# Nanobody variants against a Saccharopolyspora XRE-family regulator

The target was an XRE-family DNA-binding transcriptional regulator from Saccharopolyspora, possibly just one domain of it.

Target sequence: MYPSLPKLHWNLRMVAAQRGVWKSVTLQNMLAARGHRYSAGKMSALWNGKFQTIKPDDLAALCVTLNCEIGELLSFEPAQTVEPGTRLSLGTTTRETQELSE

Starting nanobody, numbered sequentially along the chain: QVQLVESGGGLVQTGGSLRLSCAASGRTSSIFVVGWFRQAPGKEREFVSSILWKGGSTFYANSVKGRFTISRDNAKNTVYLQMNSLKAEDTAVYYCAATVDFLGDFDEAKNYKYWGQGTQVTVSS

A model of the two together, with the target as the first chain:
């Protein structure tokens, strides 16, 4: 098993569904009703987590509209360690090179 | 890694009721949403209803709202679809489906990874 990278997870769809919001167009309309108008493309990117950057104002608008905390929208998965016994040919995982396998 | 098995289909008269069951097994902790879809002959698969695996929030297609109720028995890892006031247009194969990720809208079949084999519901006049 190879080490995994740490990940941020974008949970907007789950947080929305928990609050009875099951479609992106419904959330888009709720945001617009509070004065936060997004193009269809931007709304799709937010809904699907297909963005490289997100503005603080967008995070605030989502939290107010869904009545949630920022910590519900984002979660963090730390990296996993390598299992023992993997390719130790270049030395161990944590010493000169790395590693303990696993 | 998730298996779904539907049961409870059958023949029923217009105005009657049926309860479908969807038993989930395998890595059920990875499930986020379970949905029911149906497919009538010659038609595309149509969304019926969905439920959050945890938390119990539900969603219904307009054509079944008020007649169908989706629910979950946490102890049995089973989702139910109670179908009341059945009509001829409810005749279809009903499929249980599950998603383990959050891509796309939950009323679109393409966003569900795991599928049961389906159970036939036939509503006769």
């Amino acid at each position: 098993m190879y080490p995994s990278l740490p990940k941020l997870h974008w949970n907007l769809r789950m947080v929305a569904a928990q609050r009875g919001v099951w479609k992106s167009v419904t959330l888009q309309n709720m945001l617009a009703a509070r004065g936060h108008r997004y193009s269809a493309g931007k709304m799709s990117a937010l809904w699907n987590g297909k963005f490289q950057t997100i503005k603080p104002d967008d995070l605030a608008a989502l939290c107010v509209t869904l009545n949630c905390e920022i910590g519900e929208l984002l979660s963090f998965e730390p990296a996993q360690t390598v299992e023992p016994g993997t390719r130790l040919s270049l030395g161990t995982t944590t010493r000169e090179t790395q590693e303990l396998s696993e | 890694q998730v298996q779904l098995v539907e049961s409870g289909g059958g023949l029923v008269q217009t105005g009657g009721s049926l309860r479908l069951s969807c038993a989930a097994s395998g890595r059920t902790s990875s499930i986020f949403v379970v949905g029911w879809f149906r497919q009538a002959p010659g038609k595309e698969r149509e969304f019926v209803s969905s439920i959050l695996w945890k938390g119990g929030s539900t969603f219904y297609a307009n054509s079944v709202k008020g007649r169908f109720t989706i629910s979950r028995d946490n102890a049995k890892n089973t989702v139910y679809l109670q179908m009341n006031s059945l009509k001829a247009e409810d005749t279809a194969v009903y499929y249980c489906a599950a998603t383990v990720d959050f891509l796309g809208d939950f009323d679109e079949a393409k966003n569900y990874k795991y599928w049961g084999q389906g159970t036939q519901v036939t509503v006769s006049s």

All structures and binding outcomes here were computational predictions, and none was measured.

## S57A

S57A, in CDR2 of the starting nanobody, was predicted to destabilize the complex. The serine had hydrogen-bonded to the target's A17 backbone and W22, and rested against Q18. Alanine lacks the hydroxyl, which probably explained the loss, although the variant could not be placed reliably. The starting design remained the reference.

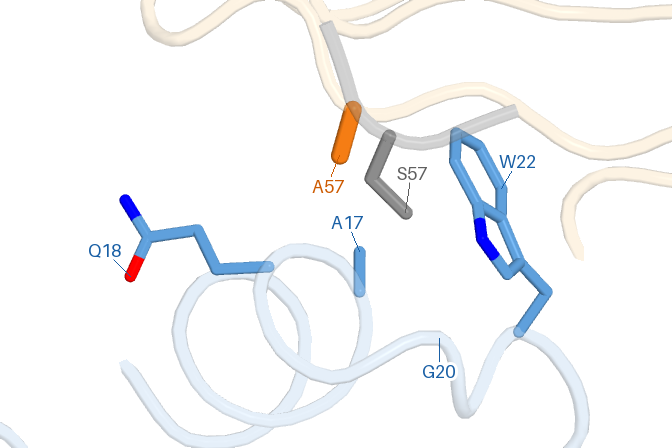
S57A near target A17, Q18, G20 and W22, with the old side chain gray, the new one orange and target residues blue. Here and below, any dashes link polar atoms that lie close in one sampled model; the text follows the consensus of the predictions, so the two can differ.

## I51E and F102R

Together, I51E in CDR2 and F102R in CDR3 were computed to be unfavorable and were dropped. I51 had only grazed target W22, while F102 had lain against target R13 and M14 and made a backbone hydrogen bond to R13. The new arginine may have repelled R13, but the pose was uncertain and neither mutation was tested alone.

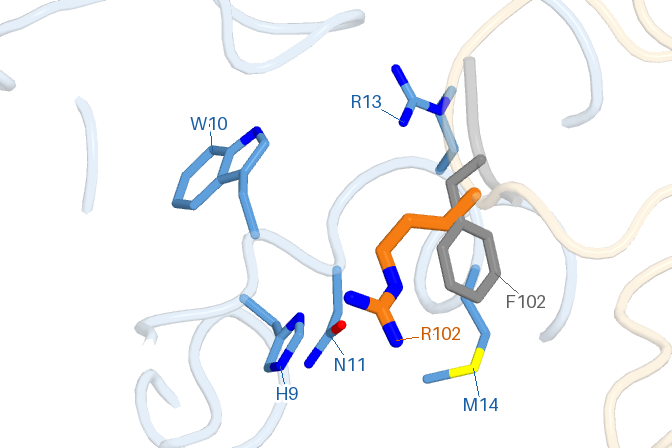
F102R overlaid on the earlier pose, beside target H9, W10, N11, R13 and M14.

## D105M

Predicted binding diminished sharply with D105M in CDR3. The aspartate had touched target K23 and hydrogen-bonded to W47 and the S24 backbone. No dependable pose emerged, but methionine's longer, nonpolar side chain was presumably a poor substitute among these polar groups. D105 was retained.

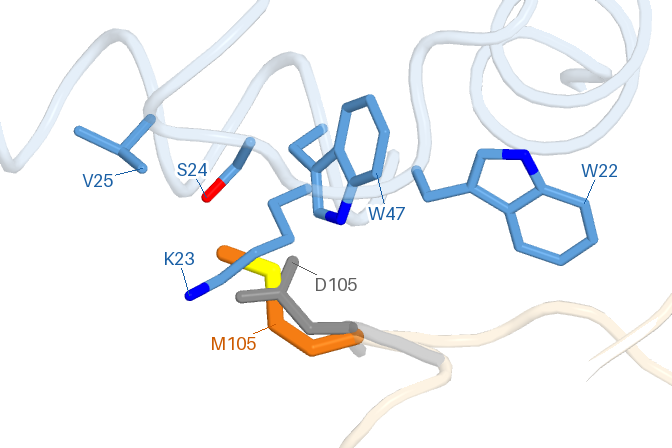
D105M overlaid on the earlier pose, with target W22, K23, S24, V25 and W47.

## D107N

The CDR3 mutation D107N was computed to be unfavorable and was set aside. D107 had lain against target K23 and formed a salt bridge with it. Asparagine has nearly the same shape but no charge, so the result suggested that the charge mattered, though the new contacts could not be established.

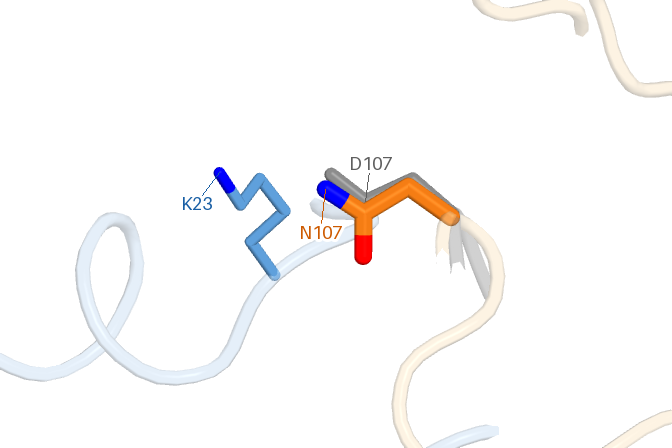
D107N overlaid on the earlier pose, next to target K23.

## S50T

S50T in CDR2 left predicted binding essentially unchanged. Threonine contacted target W22 as serine had, apparently accommodating its extra methyl group. Elsewhere, nanobody S57 lost contact with target Q18, and the G104 backbone lost its hydrogen bond to target W47, at no evident net cost. The reference kept S50.

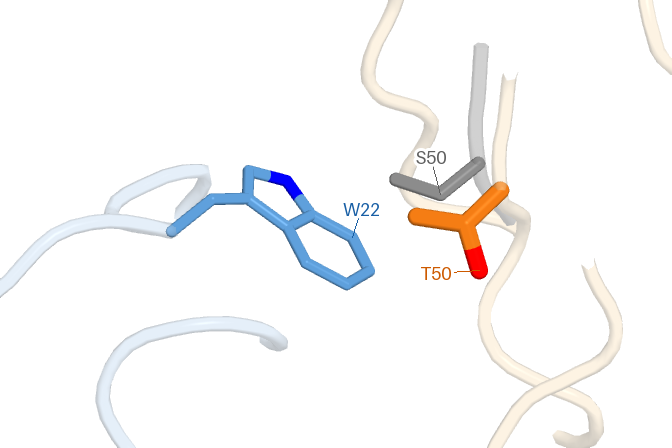
S50T beside target W22.

## D105G

D105G was predicted to destabilize the complex, so it was not kept. Glycine removed the carboxylate that had faced target K23, S24 and W47, and the pose became uncertain. The penalty was milder than with methionine, perhaps because glycine gave up the polar interactions without adding nonpolar bulk.

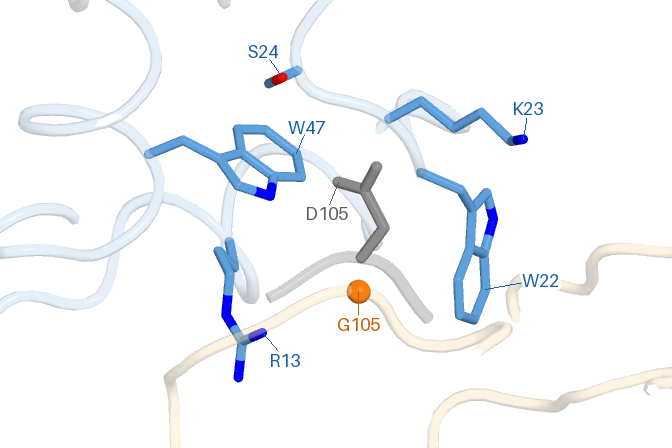
D105G with target R13, W22, K23, S24 and W47.

## S57I

S57I was computed to be strongly unfavorable and was discarded. Like alanine, isoleucine could not reproduce serine's side-chain hydrogen bonding at target A17 and W22. Its branched bulk may also have crowded the site, accounting for the larger penalty, but there was no trustworthy pose to confirm this.

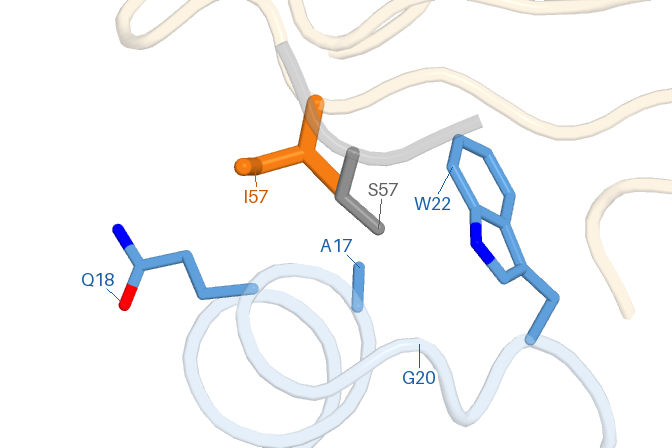
S57I with target A17, Q18, G20 and W22.

## F32M and L103S

Combining F32M in CDR1 with L103S in CDR3 was predicted to boost binding, and this variant became the reference. M32 contacted target M14 as phenylalanine had. L103 had brushed target R13 and N48, whereas S103 brushed only R13. Nanobody L52 gained contact with target M14, while S57 lost target Q18 and the G104 backbone lost its hydrogen bonds to target W47 and N48.

Flexible methionine may have allowed a better fit around M14, or serine may have suited a largely exposed position better than leucine. Neither mutation could be credited separately.

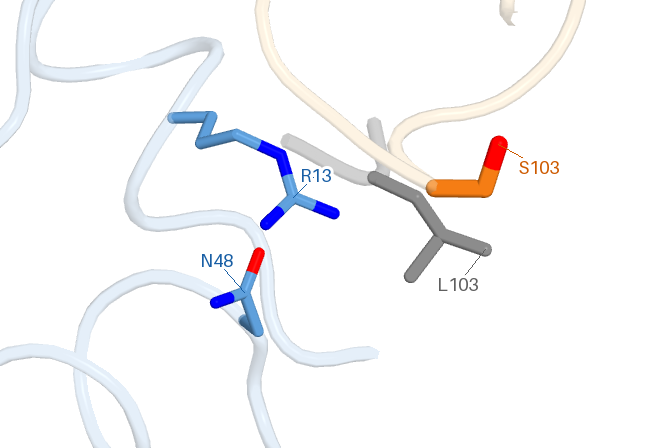
L103S near target R13 and N48.

## F102D

F102D in CDR3 was predicted to stabilize the complex and was carried into the reference alongside M32 and S103. In the preceding reference, phenylalanine had contacted target M14 and made a backbone hydrogen bond to R13. Aspartate kept that bond and gave up M14, instead lying against R13 and forming a salt bridge. Charge complementarity probably drove the gain, consistent with the setback for the variant containing F102R.

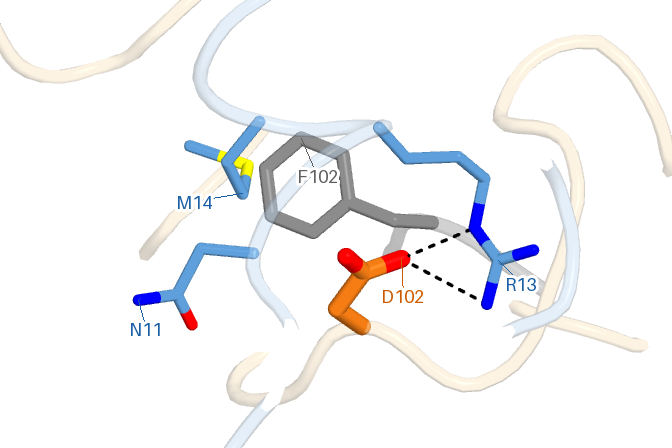
F102D with target N11, R13 and M14.

## D105Y and D107L

The CDR3 pair D105Y and D107L was predicted to diminish binding greatly and was rejected. In the updated reference, both aspartates formed salt bridges with target K23, and D105 also hydrogen-bonded to W47. The variant's placement was unreliable, but exchanging both for larger, neutral residues likely left K23 without a countercharge.

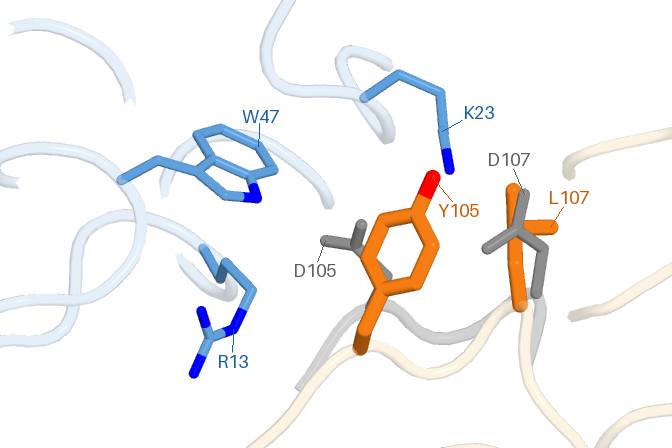
D105Y and D107L overlaid on the earlier pose, with target R13, K23 and W47.

## L52W and D105F

A large predicted destabilization followed L52W in CDR2 combined with D105F in CDR3, and neither was adopted. L52 had nestled among target M14, A17, Q18 and W22, where tryptophan may have been too large. Phenylalanine could not replace D105's bonds to target K23 and W47. With no clear pose and other D105 replacements already costly, the effect of L52W remained unknown.

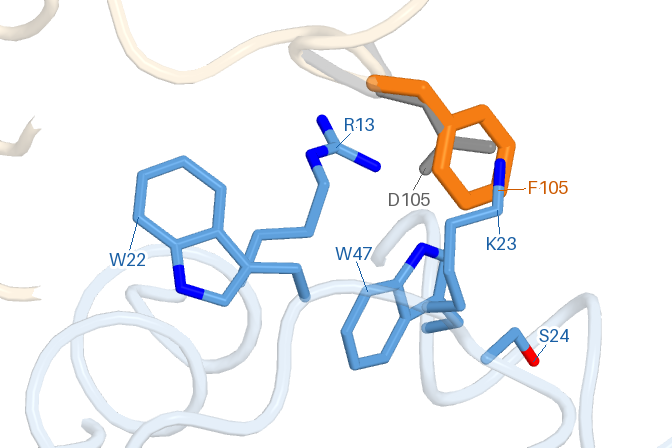
D105F overlaid on the earlier pose, with target R13, W22, K23, S24 and W47.

## G104A

G104A in CDR3 was computed to be highly unfavorable, so glycine stayed. Both residues made only glancing contact with target R13, and the contacts did not explain the result. The loop may have needed a backbone conformation that glycine adopts more readily than other residues.

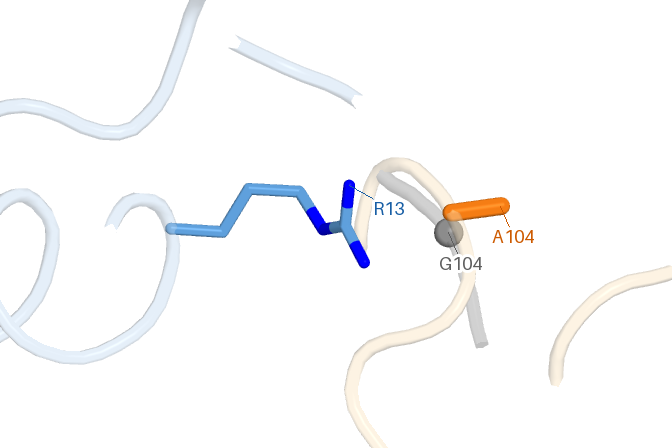
G104A near target R13.

## S57Q

With S57Q, predicted binding diminished and the reference stood. Serine had contacted target Q18 and hydrogen-bonded to the A17 backbone and W22. Glutamine lay against Q18, G20 and W22 but made neither bond. Polarity alone seemed insufficient, probably because the longer side chain put its amide in the wrong place.

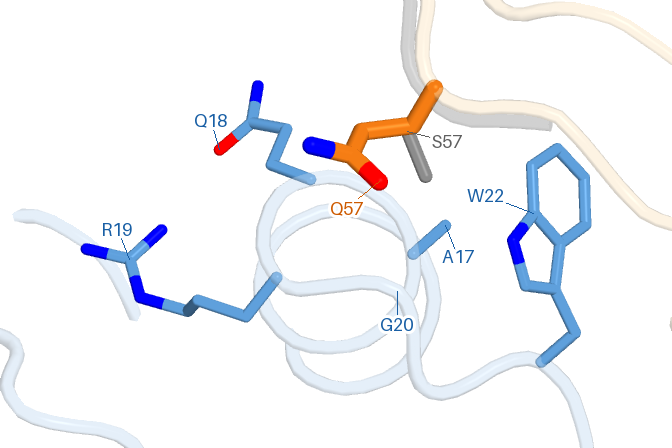
S57Q with target A17, Q18, R19, G20 and W22.

## F106L

F106L in CDR3 was predicted to destabilize the complex substantially and was not retained. Phenylalanine had spanned target M14 and W22, whereas leucine reached only W22. Nanobody V33 picked up contact with M14 while L52 lost it. Leucine was still hydrophobic, so the ring's size and flat shape appeared important for filling this space.

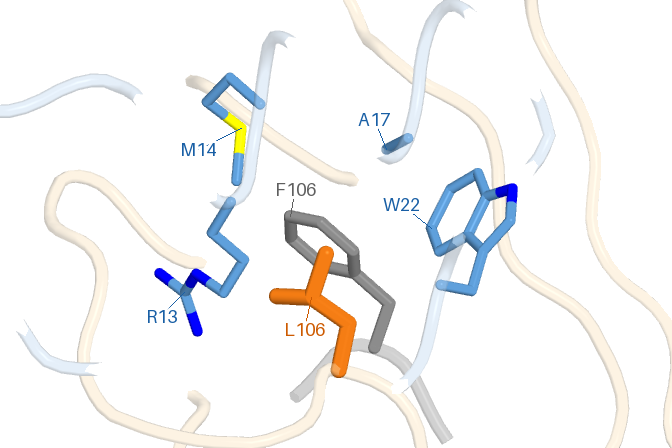
F106L with target R13, M14, A17 and W22.

## S57F and F106D

S57F and F106D together were computed to be very unfavorable, and both were dropped. The first removed the hydroxyl near target A17 and W22, while the second replaced the ring against target M14 and W22 with a charge. Either could plausibly have disrupted the interface, and the unresolved pose gave no way to tell them apart.

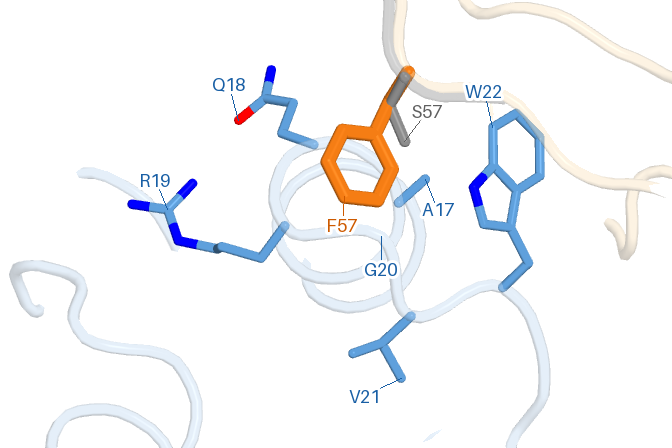
S57F overlaid on the earlier pose, with target A17, Q18, R19, G20, V21 and W22.

## L52M and S57P

Predicted binding fell steeply with the CDR2 mutations L52M and S57P, leaving the reference unchanged. M52 preserved leucine's contacts with target M14, A17, Q18 and W22. P57 touched target Q18 and G20 but lacked serine's hydrogen bonds, and target W22 also lost its contact with nanobody S50 and its hydrogen bond to the T58 backbone.

In CDR3, D105 lay against target K23 but lost the salt bridge, while G104 regained backbone hydrogen bonds to target W47 and N48. Proline distorting CDR2 was a plausible cause, although it was not isolated.

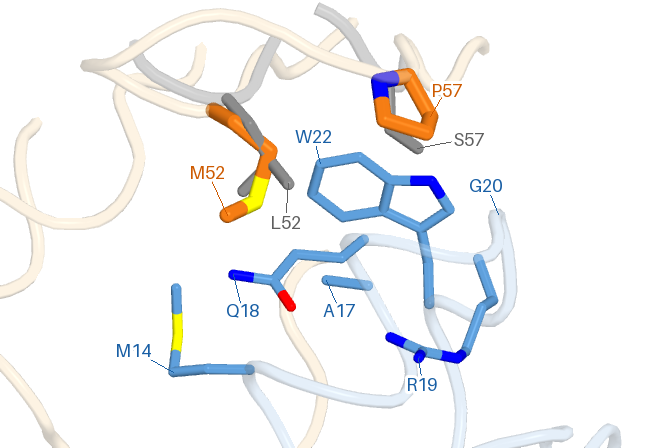
L52M and S57P with target M14, A17, Q18, R19, G20 and W22.

## D107L

On its own, D107L was predicted to destabilize the complex severely and was discarded. Leucine could not form aspartate's salt bridge with target K23, and no reliable pose was found. Together with D107N, this pointed to a need for negative charge. It also showed that D107L could produce a large loss without D105Y.

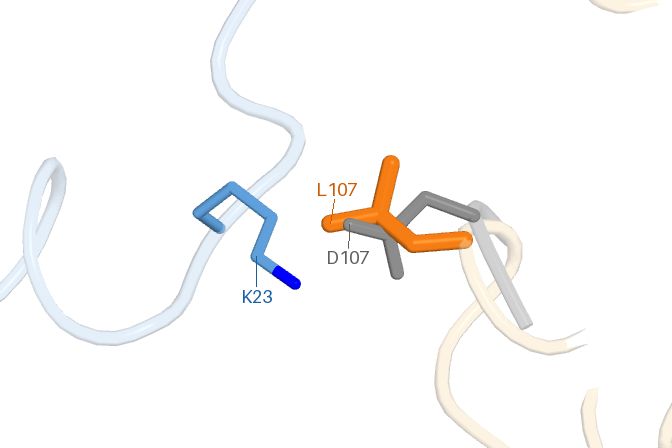
D107L overlaid on the earlier pose, next to target K23.

## V100R and A109P

The CDR3 mutations V100R and A109P were jointly computed to be unfavorable and were not kept. Neither position contacted the target consistently, before or after. Nanobody D105 nevertheless lost its salt bridge to target K23, while V33 gained contact with target M14 and the G104 backbone hydrogen-bonded to target W47 and N48. The effect was probably indirect, through a change in loop shape.

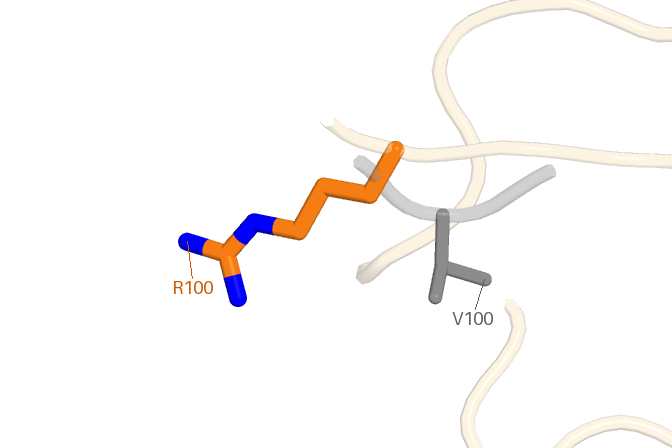
V100R, with no target residue close enough to be drawn.

## M32V and G104W

M32V in CDR1 with G104W in CDR3 was predicted to diminish binding markedly, and the reference was retained. V32 only skimmed target M14, which methionine had contacted more fully. W104 pressed against target R13 and M14, where glycine had merely grazed R13, but the nanobody shifted. Its T58 backbone lost the hydrogen bond to target W22, and D105 lost its bonds to target K23 and W47. Tryptophan may have forced the shift, in keeping with G104A's penalty, though M32V could have contributed.

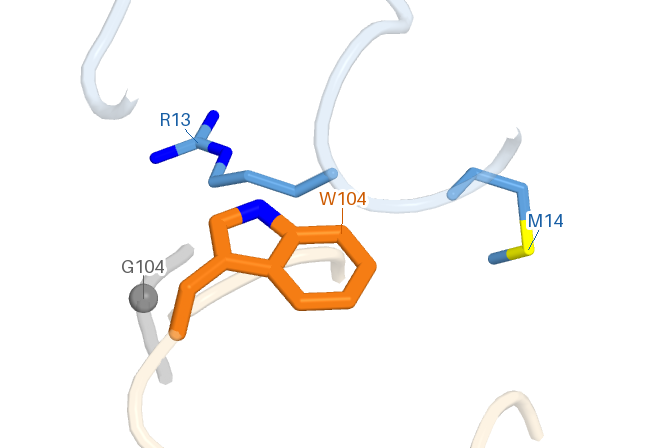
G104W with target R13 and M14.

## What the predictions favored

The best design carried F32M, F102D and L103S. It was predicted to bind far better than the starting nanobody, with moderate confidence in the modelled interface.

Final sequence: QVQLVESGGGLVQTGGSLRLSCAASGRTSSIMVVGWFRQAPGKEREFVSSILWKGGSTFYANSVKGRFTISRDNAKNTVYLQMNSLKAEDTAVYYCAATVDDSGDFDEAKNYKYWGQGTQVTVSS

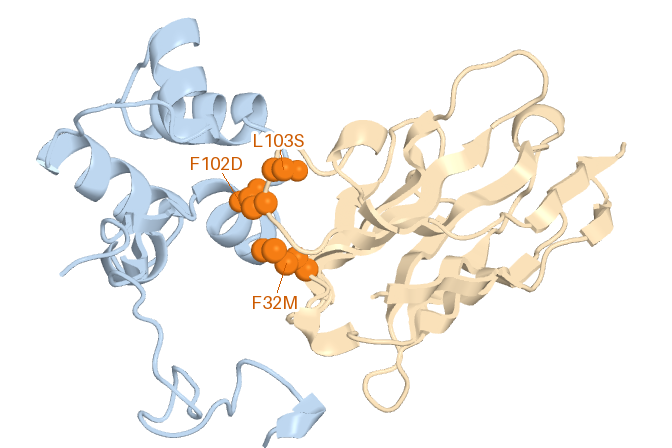
The whole final complex, with the target pale blue, the nanobody pale orange and side chains that differ from the start as orange spheres.

The predictions favored acidic partners for the target's basic residues. Nanobody D102 paired with helical R13, while D105 and D107 paired with K23 in a target loop, and D105 also hydrogen-bonded to W47. Every variant replacing D105 or D107 fared worse, even with the similarly shaped asparagine at 107.

Target M14 and W22 called for well-fitted hydrophobic side chains. Nanobody F106 and L52 contacted both, M32 met M14, and V33, S50 and F59 lay against W22. Position 106 preferred its aromatic ring to leucine, while position 50 tolerated threonine. Beside target A17 and W22, the small hydroxyl-bearing S57 outperformed every replacement tried, and the neighboring T58 backbone added a hydrogen bond to W22.

The computed outcomes argued against removing the charges facing target K23, putting nonpolar or longer side chains at nanobody position 57, shrinking F106, or replacing G104. New contacts elsewhere did not compensate in variants that lost the central hydrogen bonds and salt bridges.